Interviewer: The starting design is a 73-residue minibinder against a DUF4440 domain-containing protein from Actinomycetota.

The target is: MDDVESVLLSLKEQALAATKRGDGEFYRGYVADDAVAIVPVGVFDKAGIVAAMSAPGGGFQSTSITDTRVKVLNDDTGIVTYVAEFPGRGSVFVTTVYVRRDGQWQGVLYQQTPLRAQA

The binder begins as: NEIEKKIRALEAAYLYAAWQLELLFIEFRRQTGGRNATREDLREFMEENREDFEGILGFMAELKRKIEELRKQ

The two are predicted to dock like this:
């Protein structure tokens, strides 16, 4: 039994694990062909997302995640948000919009909003 | 063309990795107050964060090598 919230939480966990191991090939199926990632240094398309996530050991092993929320908009659309803390580098509020197309869930928008670091 | 698309994707990855490196140096400056930092302070910070520095710098070097290889085609 797959409800939308459970599916999206599973995808978020799979993507986190792939990020920590630098598995950019996972991202080819995880994000849509029209996906956009908005991060502080720029806006990346799918090819850029895959390349950027292909960094085994690239400093994300210690990332911790808090405040995960899922907003189900309909049977084919949902939003996952959470706070990602990168020890030594601060925190970001992450938003991912997922859509289901042809029976497949994929991310279409990923956005990092930097959080103000405490001194 | 396809080679140019591949180079642009690798350049985007390089930019993101460089931003991660800059975040590490921003944190170093915050911890040490900037101008009073010594060479020893930097050495200690880099050792405490050795895996991050080695991983990010190694990835940046790999990306640069791949871009140069593609440009020869």
């Amino acid at each position: 039994m797959d409800d939308v919230e459970s599916v999206l939480l599973s995808l978020k966990e799979q993507a986190l694990a792939a990020t920590k191991r630098g598995d950019g090939e996972f991202y080819r199926g995880y994000v849509a062909d029209d996906a956009v990632a908005i991060v502080p240094v720029g806006v990346f398309d799918k090819a850029g997302i895959v390349a950027a996530m292909s960094a085994p050991g690239g400093g994300f092993q210690s990332t911790s995640i808090t405040d995960t929320r899922v907003k189900v908009l309909n049977d084919d659309t949902g939003i996952v948000t959470y706070v990602a803390e990168f020890p030594g580098r601060g925190s970001v509020f992450v938003t991912t919009v997922y859509v289901r197309r042809d029976g497949q869930w994929q991310g279409v928008l990923y956005q990092q909003t930097p959080l103000r670091a405490q001194a | 063309n396809e080679i140019e698309k591949k180079i642009r994707a690798l350049e985007a990855a390089y930019l993101y990795a460089a931003w991660q490196l800059e975040l590490l140096f921003i944190e170093f400056r915050r911890q040490t107050g900037g101008r009073n930092a010594t060479r020893e302070d930097l050495r200690e910070f880099m050792e405490e964060n050795r895996e991050d520095f080695e991983g990010i710098l190694g990835f940046m070097a790999e990306l640069k090598r791949k871009i140069e290889e593609l440009r020869k085609q």

How does it sit?

Designer: All structures and binding effects here are computed, with nothing measured. The binder's first helix makes most of the contacts. Its Ala9, Ala12 and Ala13 lie against target Ala47, Phe44, Ala51 and Ala52. Binder Tyr16 packs on target Val39, Phe44 and Ala52 and hydrogen-bonds to Gln112, while binder Trp19 covers target Pro40 and Val41. Farther along, binder Gln20, Leu23 and Leu24 gather around target Arg89, which forms a salt bridge with Asp52 of the binder's third helix.

Interviewer: Describe how the L15A design binds compared with that parent sequence.

Designer: It is predicted to bind about equally. Leu15, in the binder's first helix, rests on target Val41, which alanine only grazes. That hydrophobic contact seems dispensable, but the parent stays.

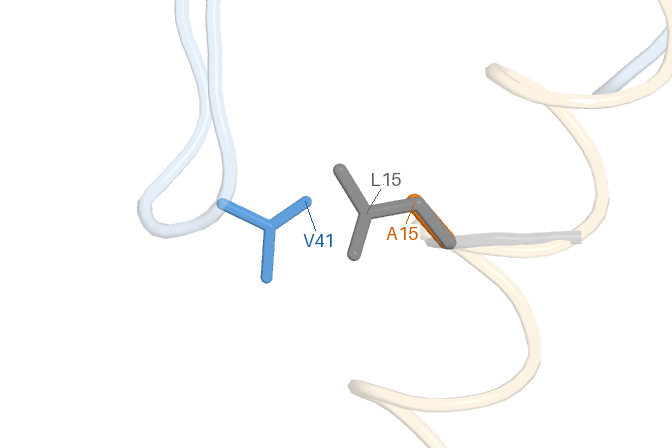
L15A beside target Val41, with the old side chain gray, the new one orange and target residues blue. These views use one predicted model apiece and draw its polar contacts as dashes; the discussion ignores those that don't recur across predictions.

Interviewer: How does E48K stack up?

Designer: Roughly level in the prediction, so it is not kept. The swap reverses a charge in the binder's second helix, where neither side chain steadily touches the target.

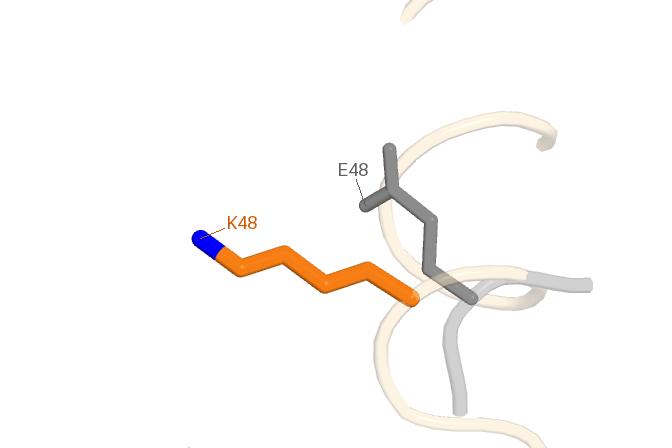
E48K, with no target residue close enough to draw.

Interviewer: Would W19Y, Q20M and L24G together change binding?

Designer: Yes, it is predicted to be far weaker, with no reliable pose. These first-helix swaps shrink the ring on target Pro40 and Val41, remove a hydrogen-bonding amide beside Arg89 and take away a leucine packed on that arginine. Their effects can't be separated.

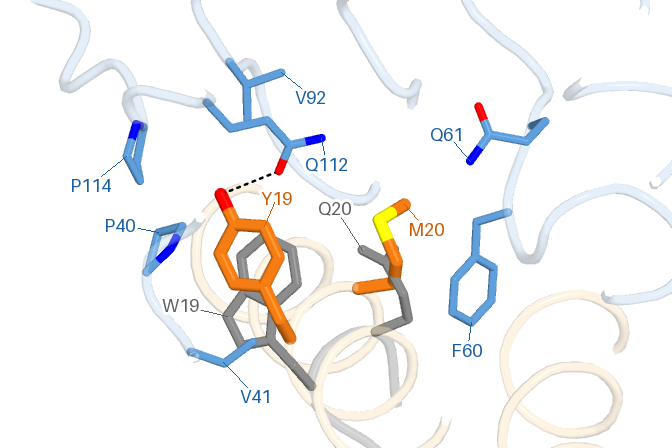
W19Y and Q20M near target Pro40, Val41 and Phe60.

Interviewer: Describe the design with A13Y, L15W and W19M.

Designer: Its predicted binding is far weaker, and its placement is uncertain. Tyrosine may be too large where binder Ala13 meets target Ala51 and Ala52, but both side chains on target Val41 change too.

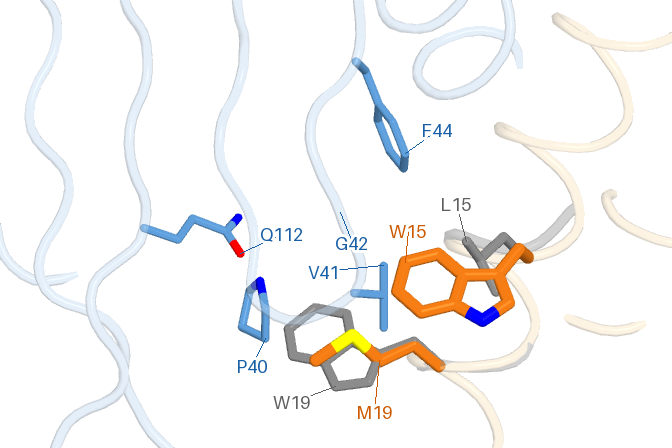
L15W and W19M overlaid on the parent pose near target Pro40 and Val41.

Interviewer: Where does the combination of L15F, I56S and F59V stand?

Designer: Far behind in predicted binding, without a trustworthy pose. A ring replaces the leucine on target Val41, and the binder's third helix loses hydrophobic bulk, including the phenylalanine on target Ser54 and Ala55. Binder Ile56 has no steady target contact, so it might matter to the fold.

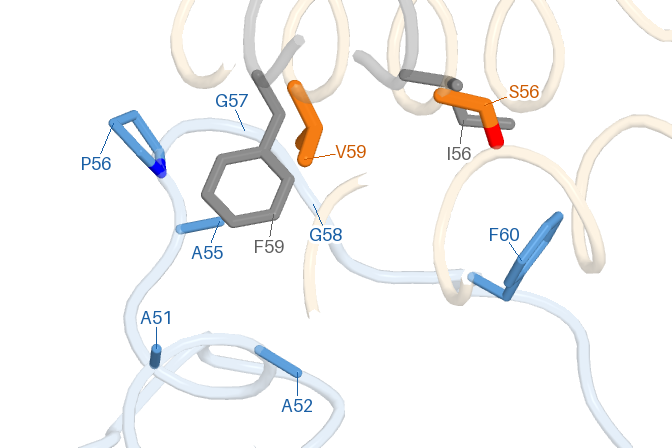
F59V and I56S near target Ala52, Ala55 and Gly58.

Interviewer: Would W19Y, Q20M, N49Y and F59Q make any difference?

Designer: Yes, predicted binding is stronger, and this becomes the parent sequence. Binder Tyr19 keeps target Pro40 and Val41 covered. Binder Met20 trades glutamine's Phe60 contact and Arg89 hydrogen bond for packing on target Phe86 and Arg89. In a binder loop, Tyr49 reaches target Pro87 and Gly88, where asparagine has no steady contact. Binder Gln59 still packs on target Ala55, adds Gly58 and hydrogen-bonds to the Ala52 backbone.

Exposed backbone suits an amide and proline suits an aromatic ring, but no swap earns the credit alone. W19Y and Q20M also appear in an earlier, much weaker prediction, so their company evidently matters.

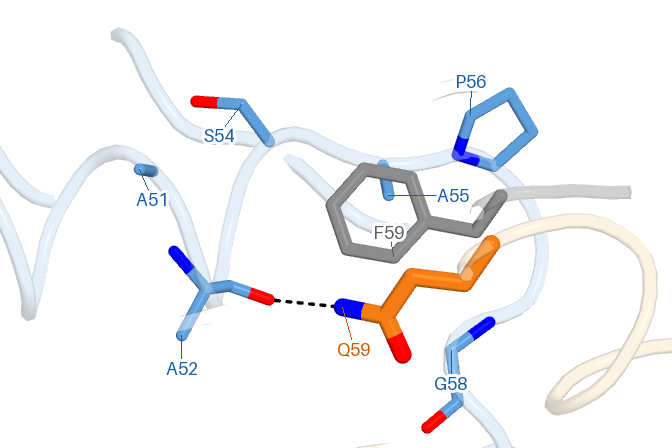
F59Q near target Ala52, Ala55 and Gly58.

Interviewer: Describe how A9E, L23W, I56L and L63Y compare with the new parent.

Designer: Binding is expected to be far weaker, and no dependable pose emerges. A charge replaces the alanine on target Ala47, both swapped residues touching target Arg89 change shape, and a ring replaces the leucine skimming target Ala51. Crowding or a poorly placed charge could be responsible.

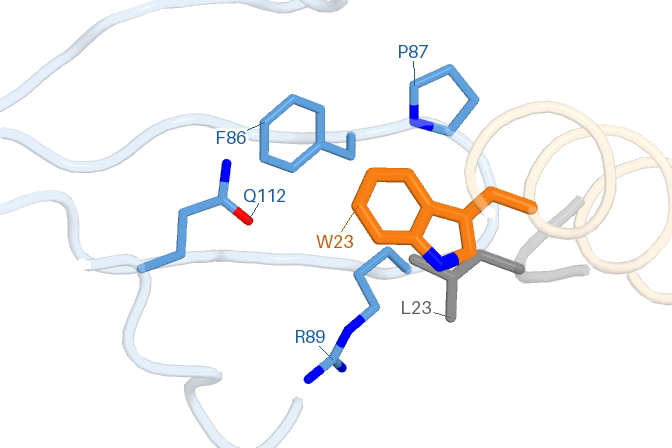
L23W near target Phe86, Pro87 and Arg89.

Interviewer: How do A9I, L10E, Y16R and L23A stack up?

Designer: Far behind in the prediction, with the placement unresolved. Binder Tyr16 sits among target Val39, Val41, Phe44 and Phe60, a hydrophobic patch that probably suits arginine poorly. However, the other swaps add bulk by target Ala47, add charge near Ala51 and trim the packing on Arg89.

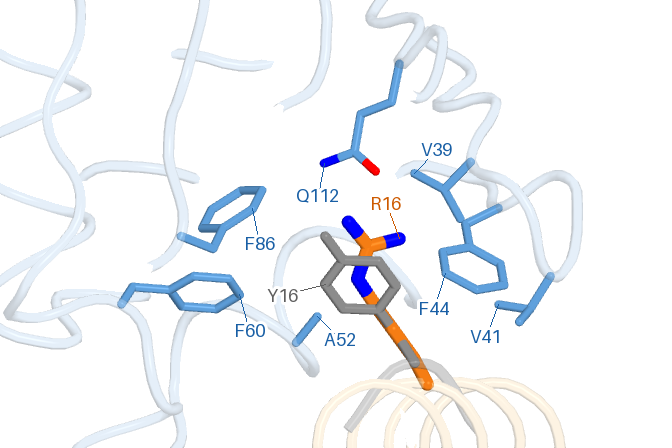
Y16R overlaid on the parent pose among target Val39, Phe44 and Phe60.

Interviewer: Would E48K alter binding in this parent sequence?

Designer: Yes, it is predicted to bind more strongly, and the swap is carried forward. Neither glutamate nor lysine steadily touches the target, so contacts don't explain the gain, or why the same swap is neutral in the starting design.

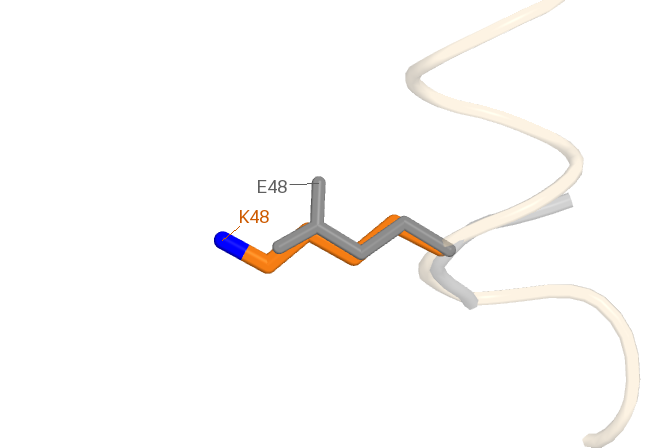
E48K in the binder's second helix, with no target residue near enough to show.

Interviewer: Describe what E27H does.

Designer: It weakens predicted binding greatly and leaves no convincing pose. Glu27, in the binder's first helix, packs on target Gly88. Its negative charge may suit the neighboring target Arg89, though the parent shows no salt bridge between them.

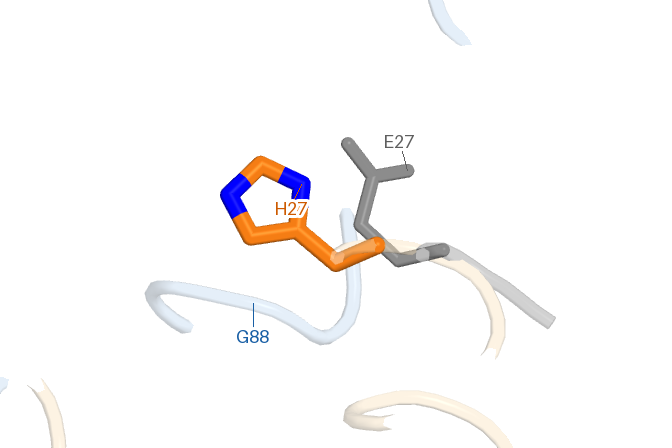
E27H beside target Gly88.

Interviewer: How does M20L measure up?

Designer: Far behind, by the prediction. Binder Met20 now spans target Phe60, Phe86 and Arg89, whereas leucine keeps only Phe60. Binder Asp52 also stops packing on Arg89. Both side chains are hydrophobic, so methionine's longer, unbranched shape probably makes the difference.

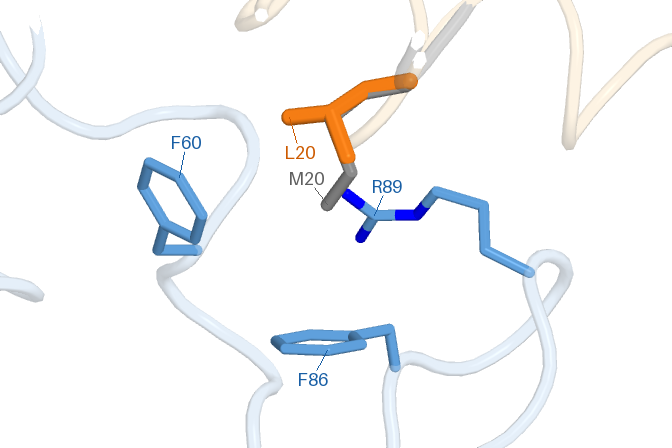
M20L among target Phe60, Phe86 and Arg89.

Interviewer: Would A13F, Y49I, D52A and G55H shift binding?

Designer: Yes, to a far weaker prediction with no settled pose. The binder gives up its ring on target Pro87 and its salt bridge to Arg89. It also gains rings facing target Ala51 and Ala52 and the Gly57 to Gly59 loop. Any of these could hurt.

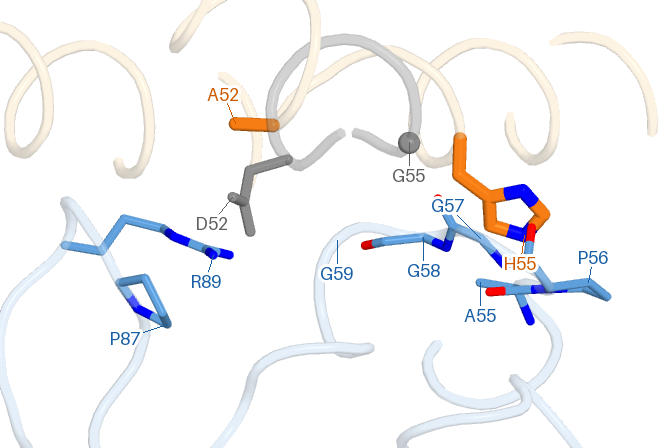
G55H and D52A overlaid on the parent pose near target Gly58 and Arg89.

Interviewer: Describe the effect of A13D alone.

Designer: Modelled binding is far weaker, and the pose is uncertain. Binder Ala13 fits against target Ala51 and Ala52, whose methyl groups offer a carboxylate no partner. Aspartate is also larger and less helix-friendly. Along with the designs carrying rings here, this suggests the site wants something small and nonpolar.

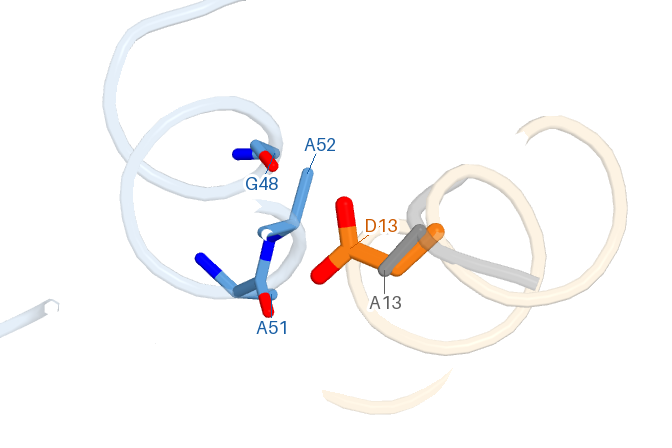
A13D overlaid on the parent pose near target Gly48, Ala51 and Ala52.

Interviewer: Where do K6E, M20Q, L23E and G55R land?

Designer: Far behind in predicted binding, with no reliable placement. Binder Lys6 has no steady target contact, but Met20 and Leu23 give nonpolar packing around target Arg89, and both turn polar. Arginine also adds bulk beside the target's glycine-rich loop. The cause remains open.

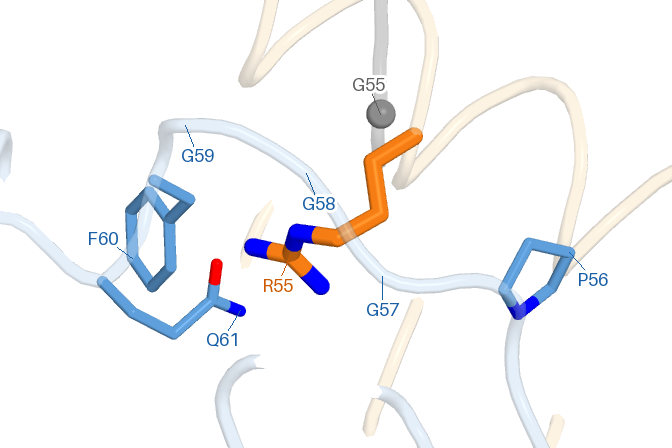
G55R beside target Gly57, Gly58 and Gly59.

Interviewer: Would A13F, L23W and Y49V bind any differently?

Designer: Yes, far more weakly in the prediction, which finds no firm pose. Large rings may crowd target Ala51, Ala52 and Arg89, while valine may fall short of the Pro87 and Gly88 surface that binder Tyr49 covers.

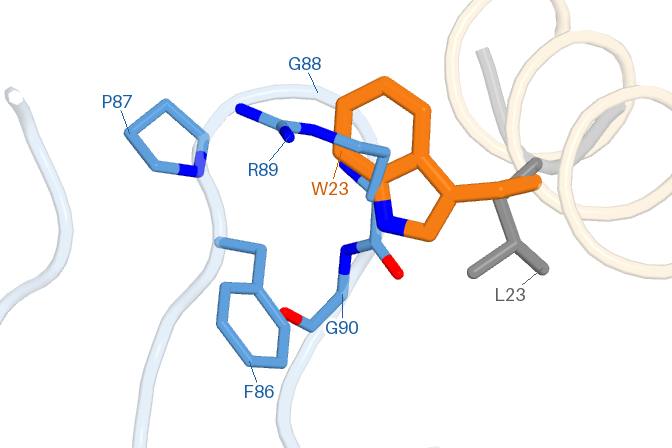
L23W overlaid on the parent pose near target Phe86 and Arg89.

Interviewer: Describe the design with L23S, L24E and I56V.

Designer: Expected binding is far weaker, with no clear placement. Both binder leucines pack on target Arg89, and binder Ile56 brushes it. Arginine has a hydrocarbon stem as well as a charged tip, so a nearby glutamate may not make up for lost packing.

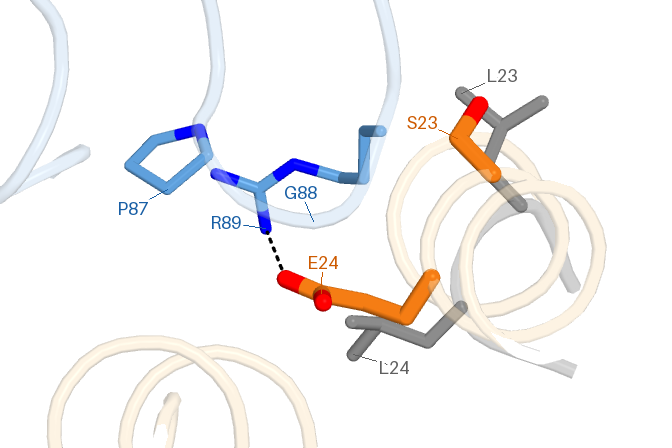
L24E and L23S near target Gly88 and Arg89.

Interviewer: How does L24Y stack up?

Designer: Behind in predicted binding. Tyrosine keeps leucine's packing on target Gly88 and Arg89 and adds a hydrogen bond to Arg89, which binder Glu27 now touches too. But binder Tyr16 loses target Phe60, binder Met20 loses target Phe86, and binder Asp52 stops packing on Arg89. The ring seems to buy local contacts at the expense of the wider fit.

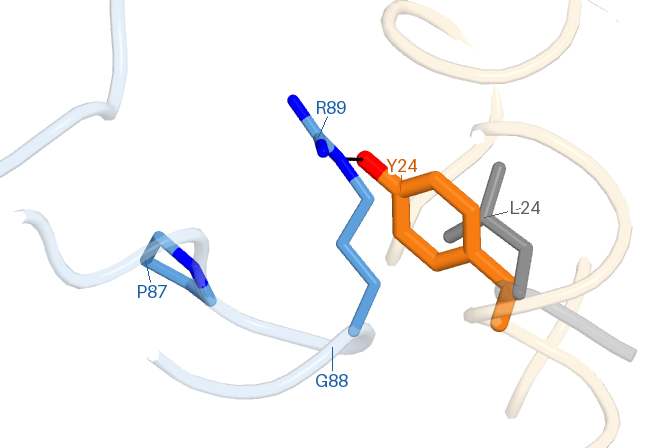
L24Y beside target Pro87, Gly88 and Arg89.

Interviewer: Would Y16K, Y19Q and L23M change things?

Designer: Yes, predicted binding is far weaker, and the pose is unreliable. The binder loses its rings on target Val39, Phe44 and Phe60 and on Pro40 and Val41. Flexible polar chains probably cover that surface poorly, though the swap beside target Arg89 may contribute.

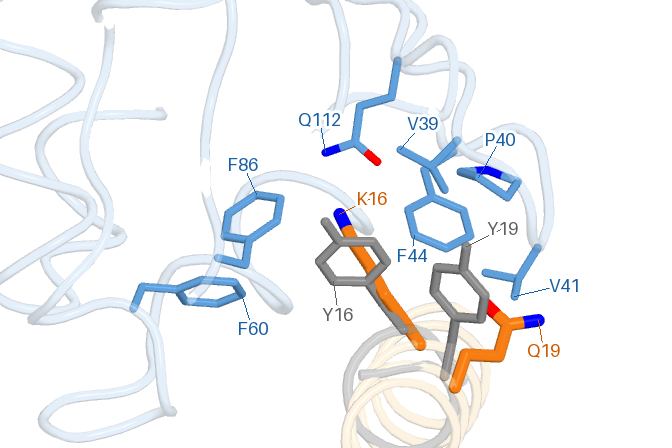
Y16K and Y19Q overlaid on the parent pose near target Val41, Phe44 and Gln112.

Interviewer: Describe how L24G, E44A and F45Y compare with the parent sequence.

Designer: The design is predicted to bind more tightly, and all three swaps are kept. Binder Gly24 hardly reaches target Gly88 and Arg89, and binder position 44 still has no steady contact. In the second helix, binder Tyr45 packs on target Gly88 and hydrogen-bonds to its backbone, contacts that phenylalanine lacks.

Elsewhere, binder Tyr16 gains target Ala52 and Met53, and binder Tyr19 hydrogen-bonds to target Gln112. Binder Met20 and Asp52 lose packing on Arg89, and binder Gln59 loses its backbone hydrogen bond. Glycine may make room for the tyrosine, which could explain why L24G fares differently in its earlier combination, but nothing isolates that.

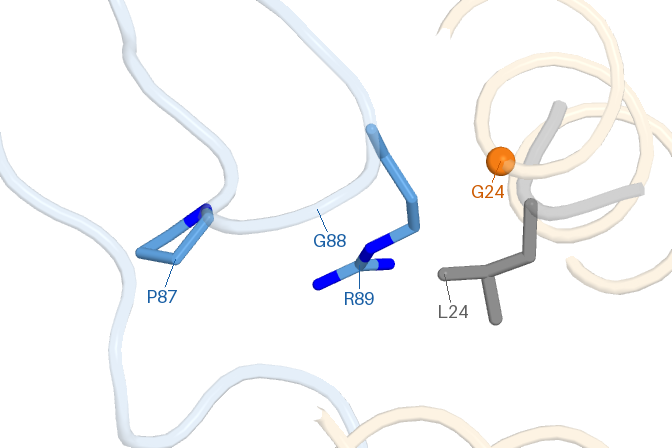
L24G beside target Pro87, Gly88 and Arg89.

Interviewer: Which design comes out best overall?

Designer: That last one, with a confidently modelled interface and far stronger predicted binding than the start. It carries W19Y, Q20M, L24G, E44A, F45Y, E48K, N49Y and F59Q.

Its sequence is: NEIEKKIRALEAAYLYAAYMLELGFIEFRRQTGGRNATREDLRAYMEKYREDFEGILGQMAELKRKIEELRKQ

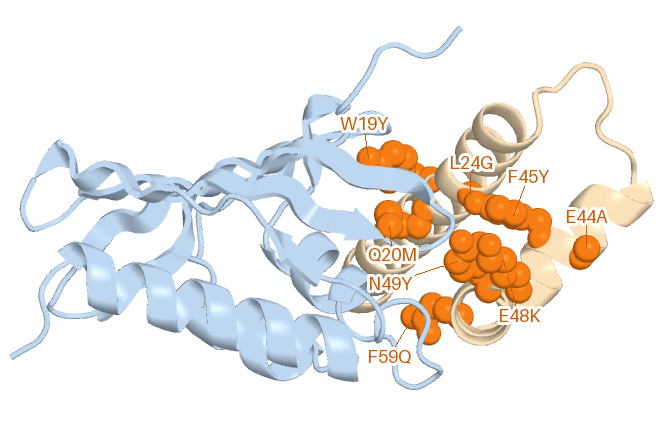
The final complex, with the target pale blue, the binder pale orange and side chains that differ from the start as orange spheres.

Interviewer: What does this target want from a binder?

Designer: The predictions favor a first helix with alanine at 13 against target Ala51 and Ala52, tyrosines at 16 and 19 covering the hydrophobic patch and hydrogen-bonding to target Gln112, and methionine at 20 reaching target Phe60 and Phe86. Around the target's Pro87 to Arg89 stretch, they favor binder Leu23 for packing, Glu27 alongside, Asp52 for the salt bridge and tyrosines at 45 and 49, accompanied by Gly24. Binder Lys48 is favored only in context, for unclear reasons.

Single swaps argue against aspartate at 13, leucine at 20, tyrosine at 24 and histidine at 27. With less certainty, since they come in groups, the predictions also discourage rings at 13, long charged chains at 16 and bulk at 55, facing the target's glycine-rich loop.